# Side-chain replacements in an antibody Fv against ribosomal protein uL18

The target is bacterial large ribosomal subunit protein uL18.

Target sequence (residues unprefixed): MSQVDKTARRQKIKARSRAVVRGTQERPRLCVFRSLSQIYAQLIDDESGKTLMAASSMSKENAGLTGTKSEVSAAIGKQIAEKALAQGISRVVFDRNGFRYHGRIKALADGAREAGLIF

Starting Fv (heavy chain H:, light chain L:, each numbered sequentially): VH: QVQLQQSGPRLVRPSQTLSLTCAISGDSVSSGSSWWSWIRQSPSRGLEWLGRTFFAVFWSNKYAVSVESRITVNPDTSRNQFTLQLNSVTPEDTALYYCARARFDETSGGAFDYWGQGTLVTVSS VL: QSALTQPASVSGSPGQSITISCTGTSSDIGRYNLVHWYQQHPDKAPKVLLYEVSKRPSGVSSRFSGSKSGNTASLTISGLQAEDQADYHCQSLADGARFVFGGGTKLTVL

Structure prediction before any mutation:
């Protein structure tokens, strides 16, 4: 399956997921996106359309972050969870954003739980 | 039905290492959603969280600041257990020791939902 | 020297309401909503009474309620009953992804 075909398939899965998964300011949506080499996480309040906070493997603060892609993904999960918890956000709705719940996506979720985030 | 079964000595001499084991049934020490913790209780200090191990991609440990220079929590996936090692003990380490699970899900919220039976450890010469 | 401060003891008569306080800092109770309460009867392990400040597990009576304001969490027991005589412990998430407990409160039902 080509990269274009996988992207189109992911958009279909993503559209179905959003019909069920919505975030609020009190319980935002933890939305995950991965590329071949990078991973991103956002906390989104769907009622206001605002991104409340974000973490990315591309960010400057993570330039020294090393390890396998799964190890990096767990670190990003821990980082977004630490940011959320420090702002009084303890519960989220996890949105795998059309990706399967395994590998790097699962690693990110586990890292978030390591920091104490509830979902 | 999750059960945590503790084992280990009840008398330890000062300056030695206290070692306790917590065997898990009904769950996996490597489940990825739970902190596997050691907690102790004494009349003078009440409950005191000592530290925990957690599995994601790799094992991650976190310890209470008060003991972090002396403590190790070691998981053992082949035996489905985790251990406490507390070095250089003194009589102030005399306490009732518990292992416990904290699960980070909607119904438990990170509270300790399963506890071992407790092991009273006396540190005395 | 518990990280969280609780009164050592409280007492009340059957039918009364009592409140147990748990005071921490801006690095624990003041920052996080992962604040839990445990009930412990003699010779038994603690049991979860409340989690996340005020949520009750299935099977816990609505006579138990919780709140927090600033750096202080509170457990309120209404309609006090003889079986409520126990030790009560508070717990909070703290900075550095650690848990901290209070020193415990012995409740005596008169």
């Amino acid at each position: 399956m080509s990269q274009v075909d996988k992207t189109a398939r992911r958009q279909k899965i993503k559209a179905r997921s959003r019909a069920v998964v919505r975030g609020t300011q009190e319980r935002p949506r933890l939305c995950v996106f991965r590329s071949l080499s990078q991973i991103y996480a956002q906390l989104i309040d769907d009622e206001s359309g605002k991104t409340l906070m974000a973490a990315s493997s591309m960010s400057k603060e993570n330039a020294g972050l090393t390890g396998t892609k799964s190890e990096v993904s767990a670190a990003i999960g821990k980082q977004i969870a630490e940011k959320a918890l420090a702002q009084g956000i303890s519960r989220v709705v996890f949105d795998r954003n059309g990706f399967r719940y395994h590998g790097r996506i699962k690693a990110l979720a586990d890292g978030a739980r390591e920091a104490g985030l509830i979902f | 039905q999750v059960q945590l079964q503790q084992s280990g000595p009840r008398l330890v001499r000062p300056s030695q290492t206290l070692s306790l084991t917590c065997a898990i049934s009904g769950d996996s020490v490597s489940s990825g959603s739970s902190w596997w913790s050691w907690i102790r209780q004494s009349p003078s200090r009440g409950l005191e969280w000592l530290g925990r191990t957690f599995f994601a991609v790799f094992w991650s440990n976190k310890y209470a600041v008060s003991v972090e220079s002396r403590i190790t929590v070691n998981p053992d996936t082949s035996r489905n257990q985790f251990t406490l090692q507390l070095n250089s003990v003194t009589p102030e380490d005399t306490a009732l020791y518990y292992c416990a699970r904290a699960r980070f899900d909607e119904t438990s919220g990170g509270a300790f939902d399963y506890w071992g039976q407790g092991t009273l450890v006396t540190v005395s010469s | 020297q518990s990280a969280l401060t609780q009164p050592a003891s409280v007492s009340g008569s059957p039918g009364q309401s009592i409140t147990i306080s748990c005071t921490g800092t801006s690095s624990d109770i003041g920052r996080y909503n992962l604040v839990h309460w445990y009930q412990q009867h003699p010779d038994k392990a603690p049991k979860v009474l409340l989690y996340e400040v005020s949520k009750r597990p299935s099977g816990v009576s609505s006579r138990f309620s919780g709140s927090k304001s600033g750096n202080t969490a509170s457990l309120t027991i209404s309609g006090l009953q003889a079986e409520d005589q126990a030790d009560y412990h508070c717990q909070s998430l703290a900075d550095g992804a650690r848990f901290v407990f209070g020193g415990g409160t012995k409740l005596t039902v008169l």

All structures and changes in binding here are computed by a model, not measured.

## H:F104→Q and L:F99→L

Replacing H:F104 with glutamine and L:F99 with leucine strengthens the modelled interaction, and this variant becomes the parent. In CDR-H3, H:Q104 keeps the backbone hydrogen bond to R113 and packs against R113 and I118 instead of G116. H:W35 shifts its hydrogen bond from the backbone of E114 to that of R113, while H:R52 picks up the E114 backbone. L:99 has no lasting target contact either way, so the glutamine is the likelier contributor.

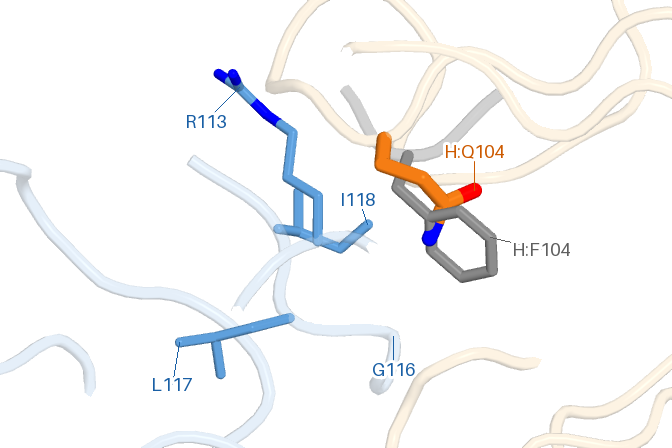
H:F104→Q beside R113, G116 and I118, with the old side chain gray, the new one orange and target residues blue. In every panel, a dashed line is a polar contact in that particular model; the text follows the consensus of the predictions, so the two can differ.

## H:F54→R and H:G109→W

With H:F54→R and H:G109→W, the modelled interaction gets much weaker. In the parent, the CDR-H2 ring of H:F54 lies against helix residues D110, R113 and E114, and H:G109 in CDR-H3 grazes I118. The variant cannot be placed reliably; a lost aromatic surface and crowding by tryptophan are both plausible causes.

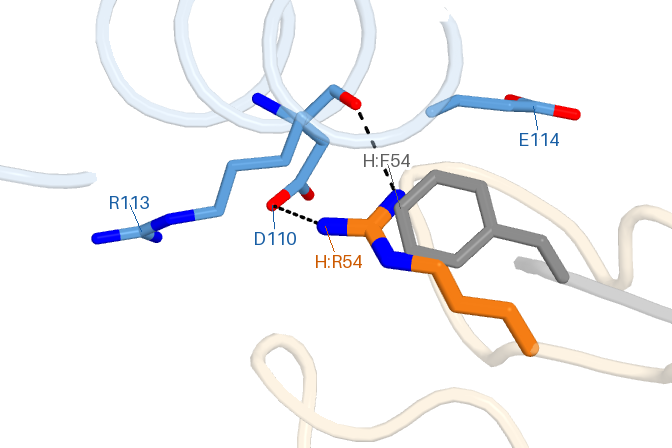
H:F54→R with D110, R113 and E114.

## H:S33→G and H:V57→I

H:S33→G with H:V57→I leaves predicted binding essentially unchanged, so the parent stays. H:33 in CDR-H1 still only brushes R113. In CDR-H2, isoleucine meets S70, E71 and A107 just as valine does, its extra carbon finding no new partner.

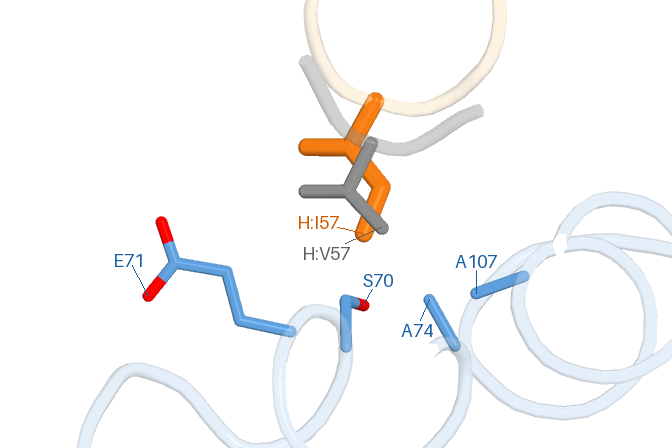
H:V57→I near S70, E71 and A107.

## H:G32→D and L:E52→R

The modelled interaction weakens sharply with H:G32→D and L:E52→R, and no dependable pose emerges. L:E52 in CDR-L2 forms a salt bridge with R91 in the parent, and H:G32 in CDR-H1 lies near D110. Each replacement could therefore bring like charges together.

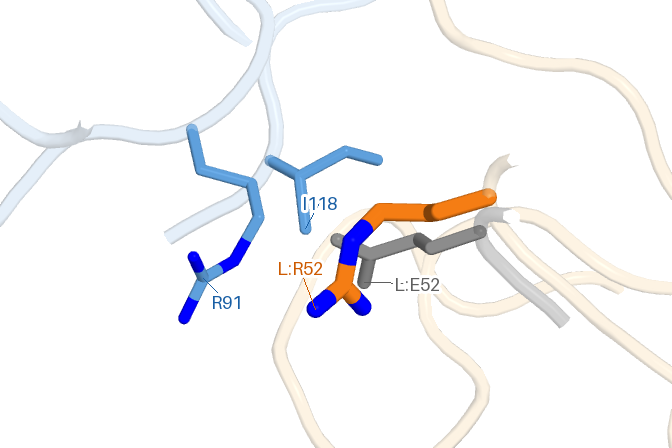
L:E52→R next to R91 and I118.

## H:S33→N and H:Q104→L

Combining H:S33→N and H:Q104→L makes little difference to predicted binding, and neither is kept. Asparagine now rests against R113. Leucine retains the glutamine's contacts and adds G116. The hydrogen bond from H:104 uses its backbone, which may be why the side-chain amide appears dispensable.

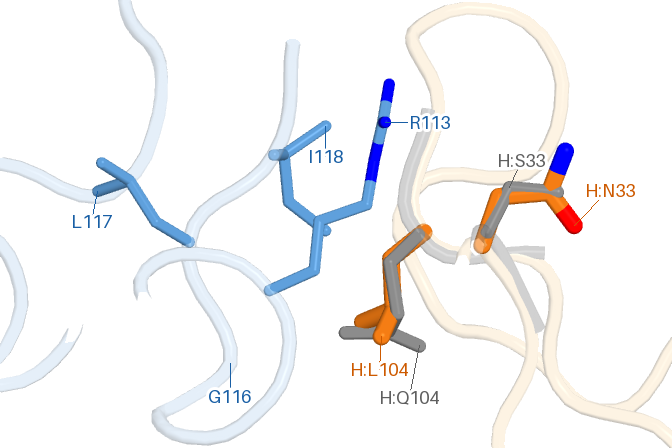
H:Q104→L and H:S33→N around R113, G116 and I118.

## H:D105→L and H:G109→M

After H:D105→L and H:G109→M, the modelled interaction holds level and the parent is retained. Both hydrophobic CDR-H3 side chains only skim the area around R91 and I118. H:E106 and H:S108 gain backbone hydrogen bonds to R91, perhaps offset by packing lost elsewhere at E114, G116 and I118.

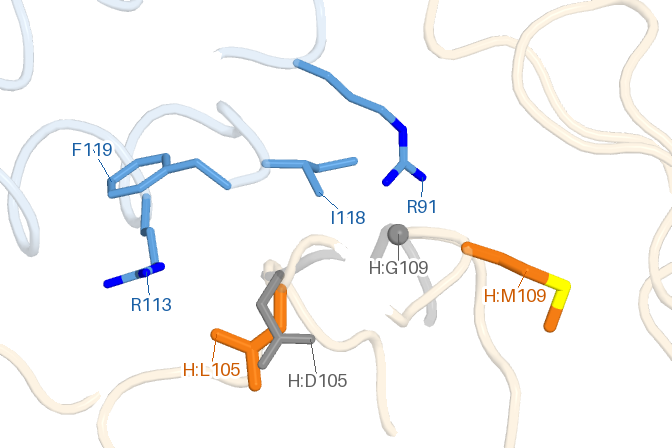
H:D105→L and H:G109→M with R91, R113, I118 and F119.

## H:V57→W and L:R31→H

H:V57→W and L:R31→H give a weaker modelled interaction. The CDR-L1 histidine gains a hydrogen bond to the L85 backbone and packing against A86. Tryptophan keeps S70 and A107 but loses E71, suggesting that a large ring fits this helical surface less well than valine or isoleucine.

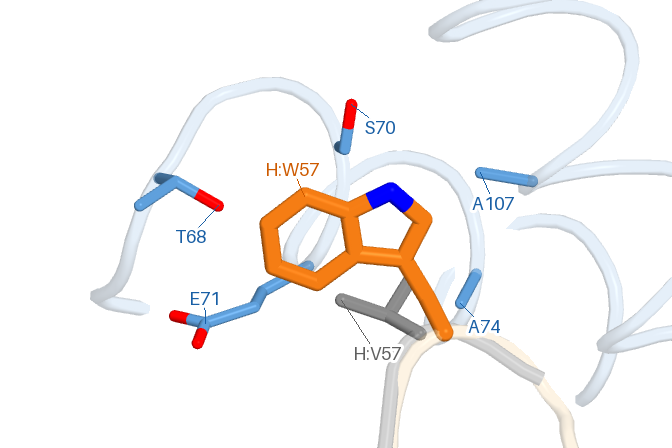
H:V57→W beside S70, E71 and A107.

## H:G32→N and H:F54→E

Predicted binding falls steeply with H:G32→N and H:F54→E, leaving no trustworthy structure to inspect. Glutamate would put a negative charge near D110 and E114. Since variants with either charge at H:54 fare badly, loss of the ring is a plausible common cause, though both carry a second replacement.

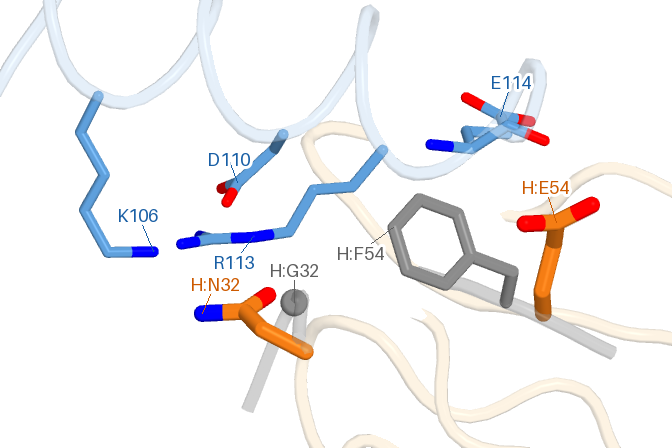
H:F54→E and H:G32→N among K106, D110, R113 and E114.

## H:G32→S and H:Q104→F

Pairing H:G32→S with the reversion H:Q104→F weakens the modelled interaction. Serine gains a hydrogen bond to D110, but phenylalanine trades the R113 hydrogen bond and the packing against R113 and I118 for G116 alone. H:R52 also releases the E114 backbone. These losses seem to outweigh the gains, which include new bonds to S90 and R91.

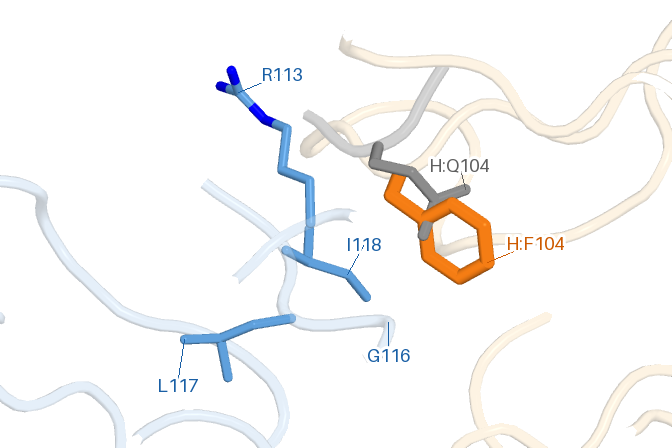
H:Q104→F with R113, G116 and I118.

## H:S60→W and L:L34→V

The variant carrying H:S60→W and L:L34→V has a far weaker modelled interaction. In CDR-H2, tryptophan still touches E114 but lacks serine's hydrogen bond to it. In CDR-L1, the shorter valine scarcely reaches S90 and loses I118, a contact H:Q104 also gives up. Either replacement could be responsible, and a new salt bridge from H:R52 to E114 does not compensate.

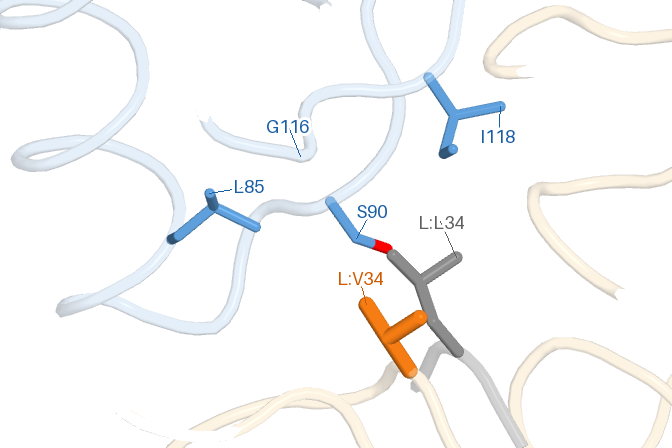
L:L34→V near L85, S90 and I118.

## H:G109→I and L:E52→Q

H:G109→I plus L:E52→Q greatly weakens the modelled interaction, and the binding geometry becomes uncertain. Neutral glutamine cannot form the salt bridge to R91, a loss shared with the earlier arginine variant. Branched isoleucine might also strain CDR-H3, although flexible methionine is tolerated there.

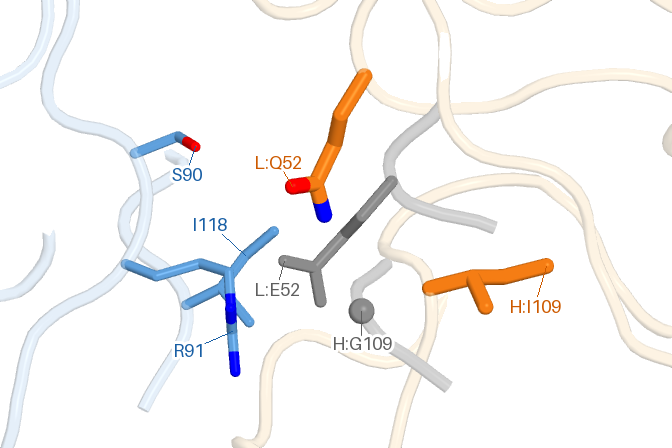
L:E52→Q and H:G109→I beside S90, R91 and I118.

## H:S33→L and H:A56→S

With H:S33→L and H:A56→S, the modelled interaction gets stronger, and both pass into the parent. Leucine packs against R113, which serine hardly reaches, while H:S56 in CDR-H2 keeps the contact with D110. Asparagine at H:33 also reaches R113 without a net gain, so leucine's nonpolar surface may suit the arginine's carbon chain better. The new hydroxyl near D110 could equally contribute.

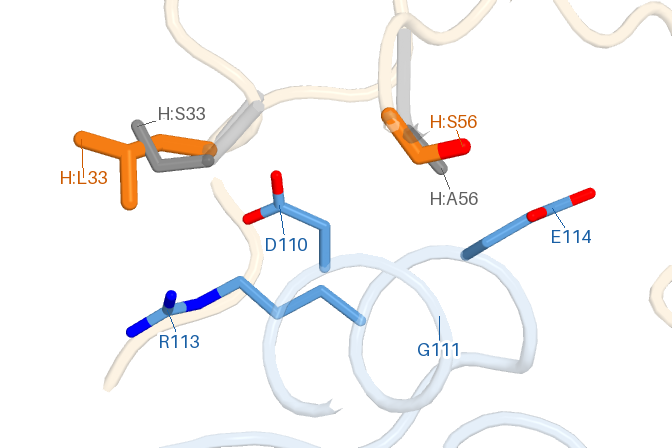
H:A56→S and H:S33→L with D110, R113 and E114.

## H:R52→Y and H:D105→K

Introducing H:R52→Y and H:D105→K makes predicted binding much weaker. The CDR-H2 tyrosine loses arginine's hydrogen bond to the E114 backbone, and lysine sets a positive charge close to R113. H:W35 also loses its bond to the R113 backbone, so the pair appears to loosen the hold on this helix.

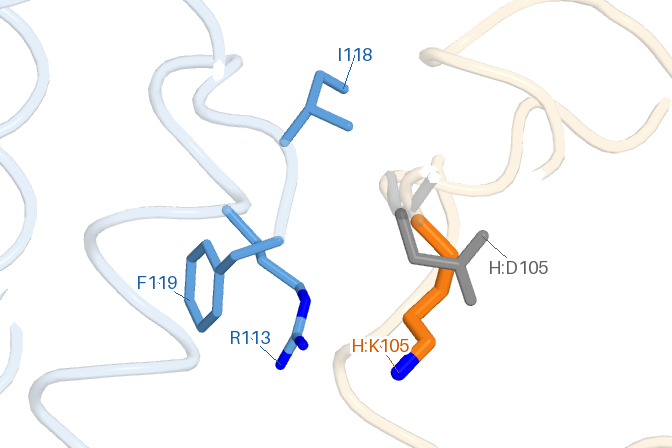
H:D105→K near R113, I118 and F119.

## H:V29→I and L:L93→F

H:V29→I together with L:L93→F strengthens the modelled interaction, giving a new parent. The CDR-L3 phenylalanine keeps L85 and extends to G116, where the absence of a side chain may leave room for a ring. H:W35 adds a hydrogen bond to the E114 backbone, and the H:E106 backbone bonds to R91. H:I29 in CDR-H1 makes no persistent target contact, though it could help indirectly.

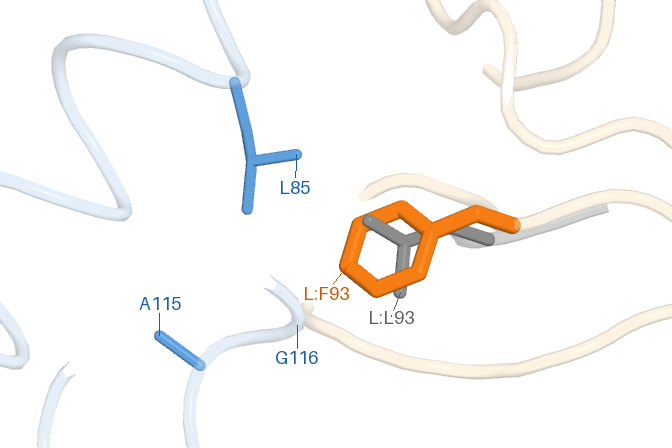
L:L93→F beside L85, A115 and G116.

## H:F58→R and H:Q104→F

The modelled interaction gets weaker with H:F58→R and H:Q104→F. The local contacts do not explain this: the CDR-H2 arginine adds a salt bridge to its packing against E71, and phenylalanine keeps the glutamine's contacts while adding G116. One clue is that the bond from H:R52 to the E114 backbone again disappears with H:F104 present.

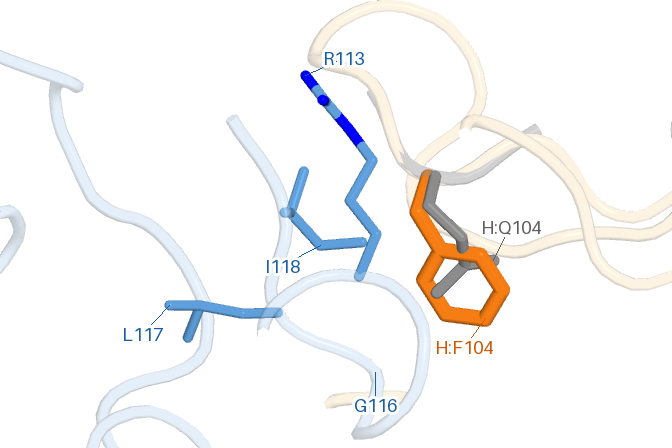
H:Q104→F among R113, G116, L117 and I118.

## H:G32→D and H:L33→V

Two CDR-H1 replacements, H:G32→D and H:L33→V, weaken predicted binding. Valine still meets R113. Aspartate forms a salt bridge with K106 but also sits near D110, and both H:F54 and H:S56 lose their packing there. Repulsion from D110 may cost more than the bridge returns.

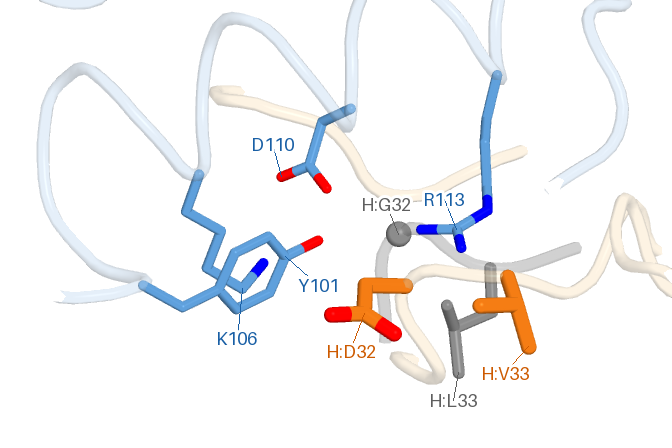
H:G32→D and H:L33→V with K106, D110 and R113.

## L:K55→G and L:F93→W

L:K55→G and L:F93→W yield a weaker modelled interaction. Glycine in CDR-L2 removes a like charge near R91, but also the lysine's packing against it. Tryptophan keeps G116 and exchanges L85 for A115. Hydrogen bonds from H:W35 to R113, H:R52 to E114 and H:E106 to R91, all involving backbone, are lost, apparently outweighing new contacts elsewhere.

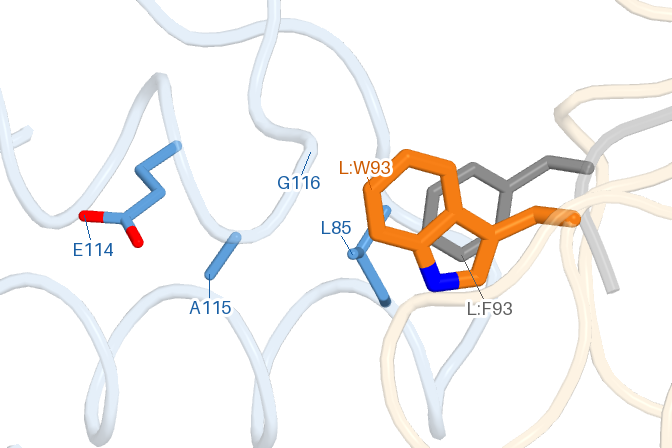
L:F93→W near L85, A115 and G116.

## The resulting design

The best design carries H:V29→I, H:S33→L, H:A56→S, H:F104→Q, L:L93→F and L:F99→L. Its modelled interaction is far stronger than that of the starting Fv, and its interface is predicted with confidence.

Final sequence: VH: QVQLQQSGPRLVRPSQTLSLTCAISGDSISSGLSWWSWIRQSPSRGLEWLGRTFFSVFWSNKYAVSVESRITVNPDTSRNQFTLQLNSVTPEDTALYYCARARQDETSGGAFDYWGQGTLVTVSS VL: QSALTQPASVSGSPGQSITISCTGTSSDIGRYNLVHWYQQHPDKAPKVLLYEVSKRPSGVSSRFSGSKSGNTASLTISGLQAEDQADYHCQSFADGARLVFGGGTKLTVL

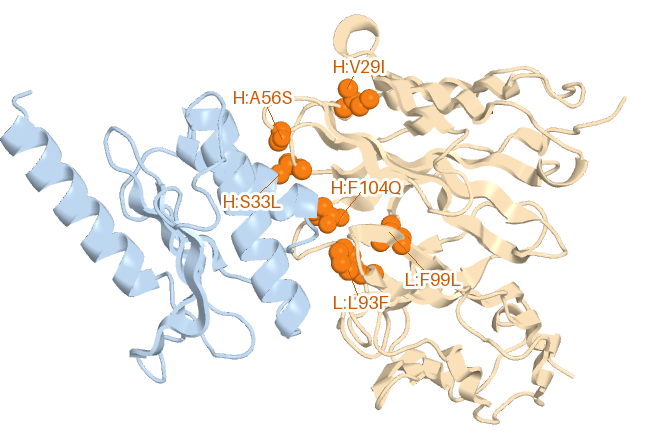
The whole final complex, with the target pale blue, the binder pale orange and side chains that differ from the start as orange spheres.

## What the predictions favor

Replacements come in pairs, so preferences at single positions are inferences.

On the helix bearing D110, R113 and E114, the predictions favor uncharged packing groups: an aromatic H:F54, leucine at H:33, a small residue at H:56, and glutamine or leucine rather than phenylalanine at H:104. Hydrogen bonds from H:W35, H:R52, H:S60 and the H:104 backbone complete this patch.

Around L85, G116 and I118, they favor hydrophobic side chains of matching size, with leucine over valine at L:34 and phenylalanine over leucine or tryptophan at L:93. The basic loop residues pair with acids, L:E52 with R91 and H:E106 with R27 and R91. Near S70 and E71, valine or isoleucine suits H:57.

The predictions argue against charging H:54, removing the acid at L:52, placing a positive charge at H:105, putting tryptophan at H:57 or H:60, or swapping H:G32 for a polar or acidic residue. A new salt bridge or hydrogen bond is no assurance of stronger predicted binding when existing contacts are lost along with it.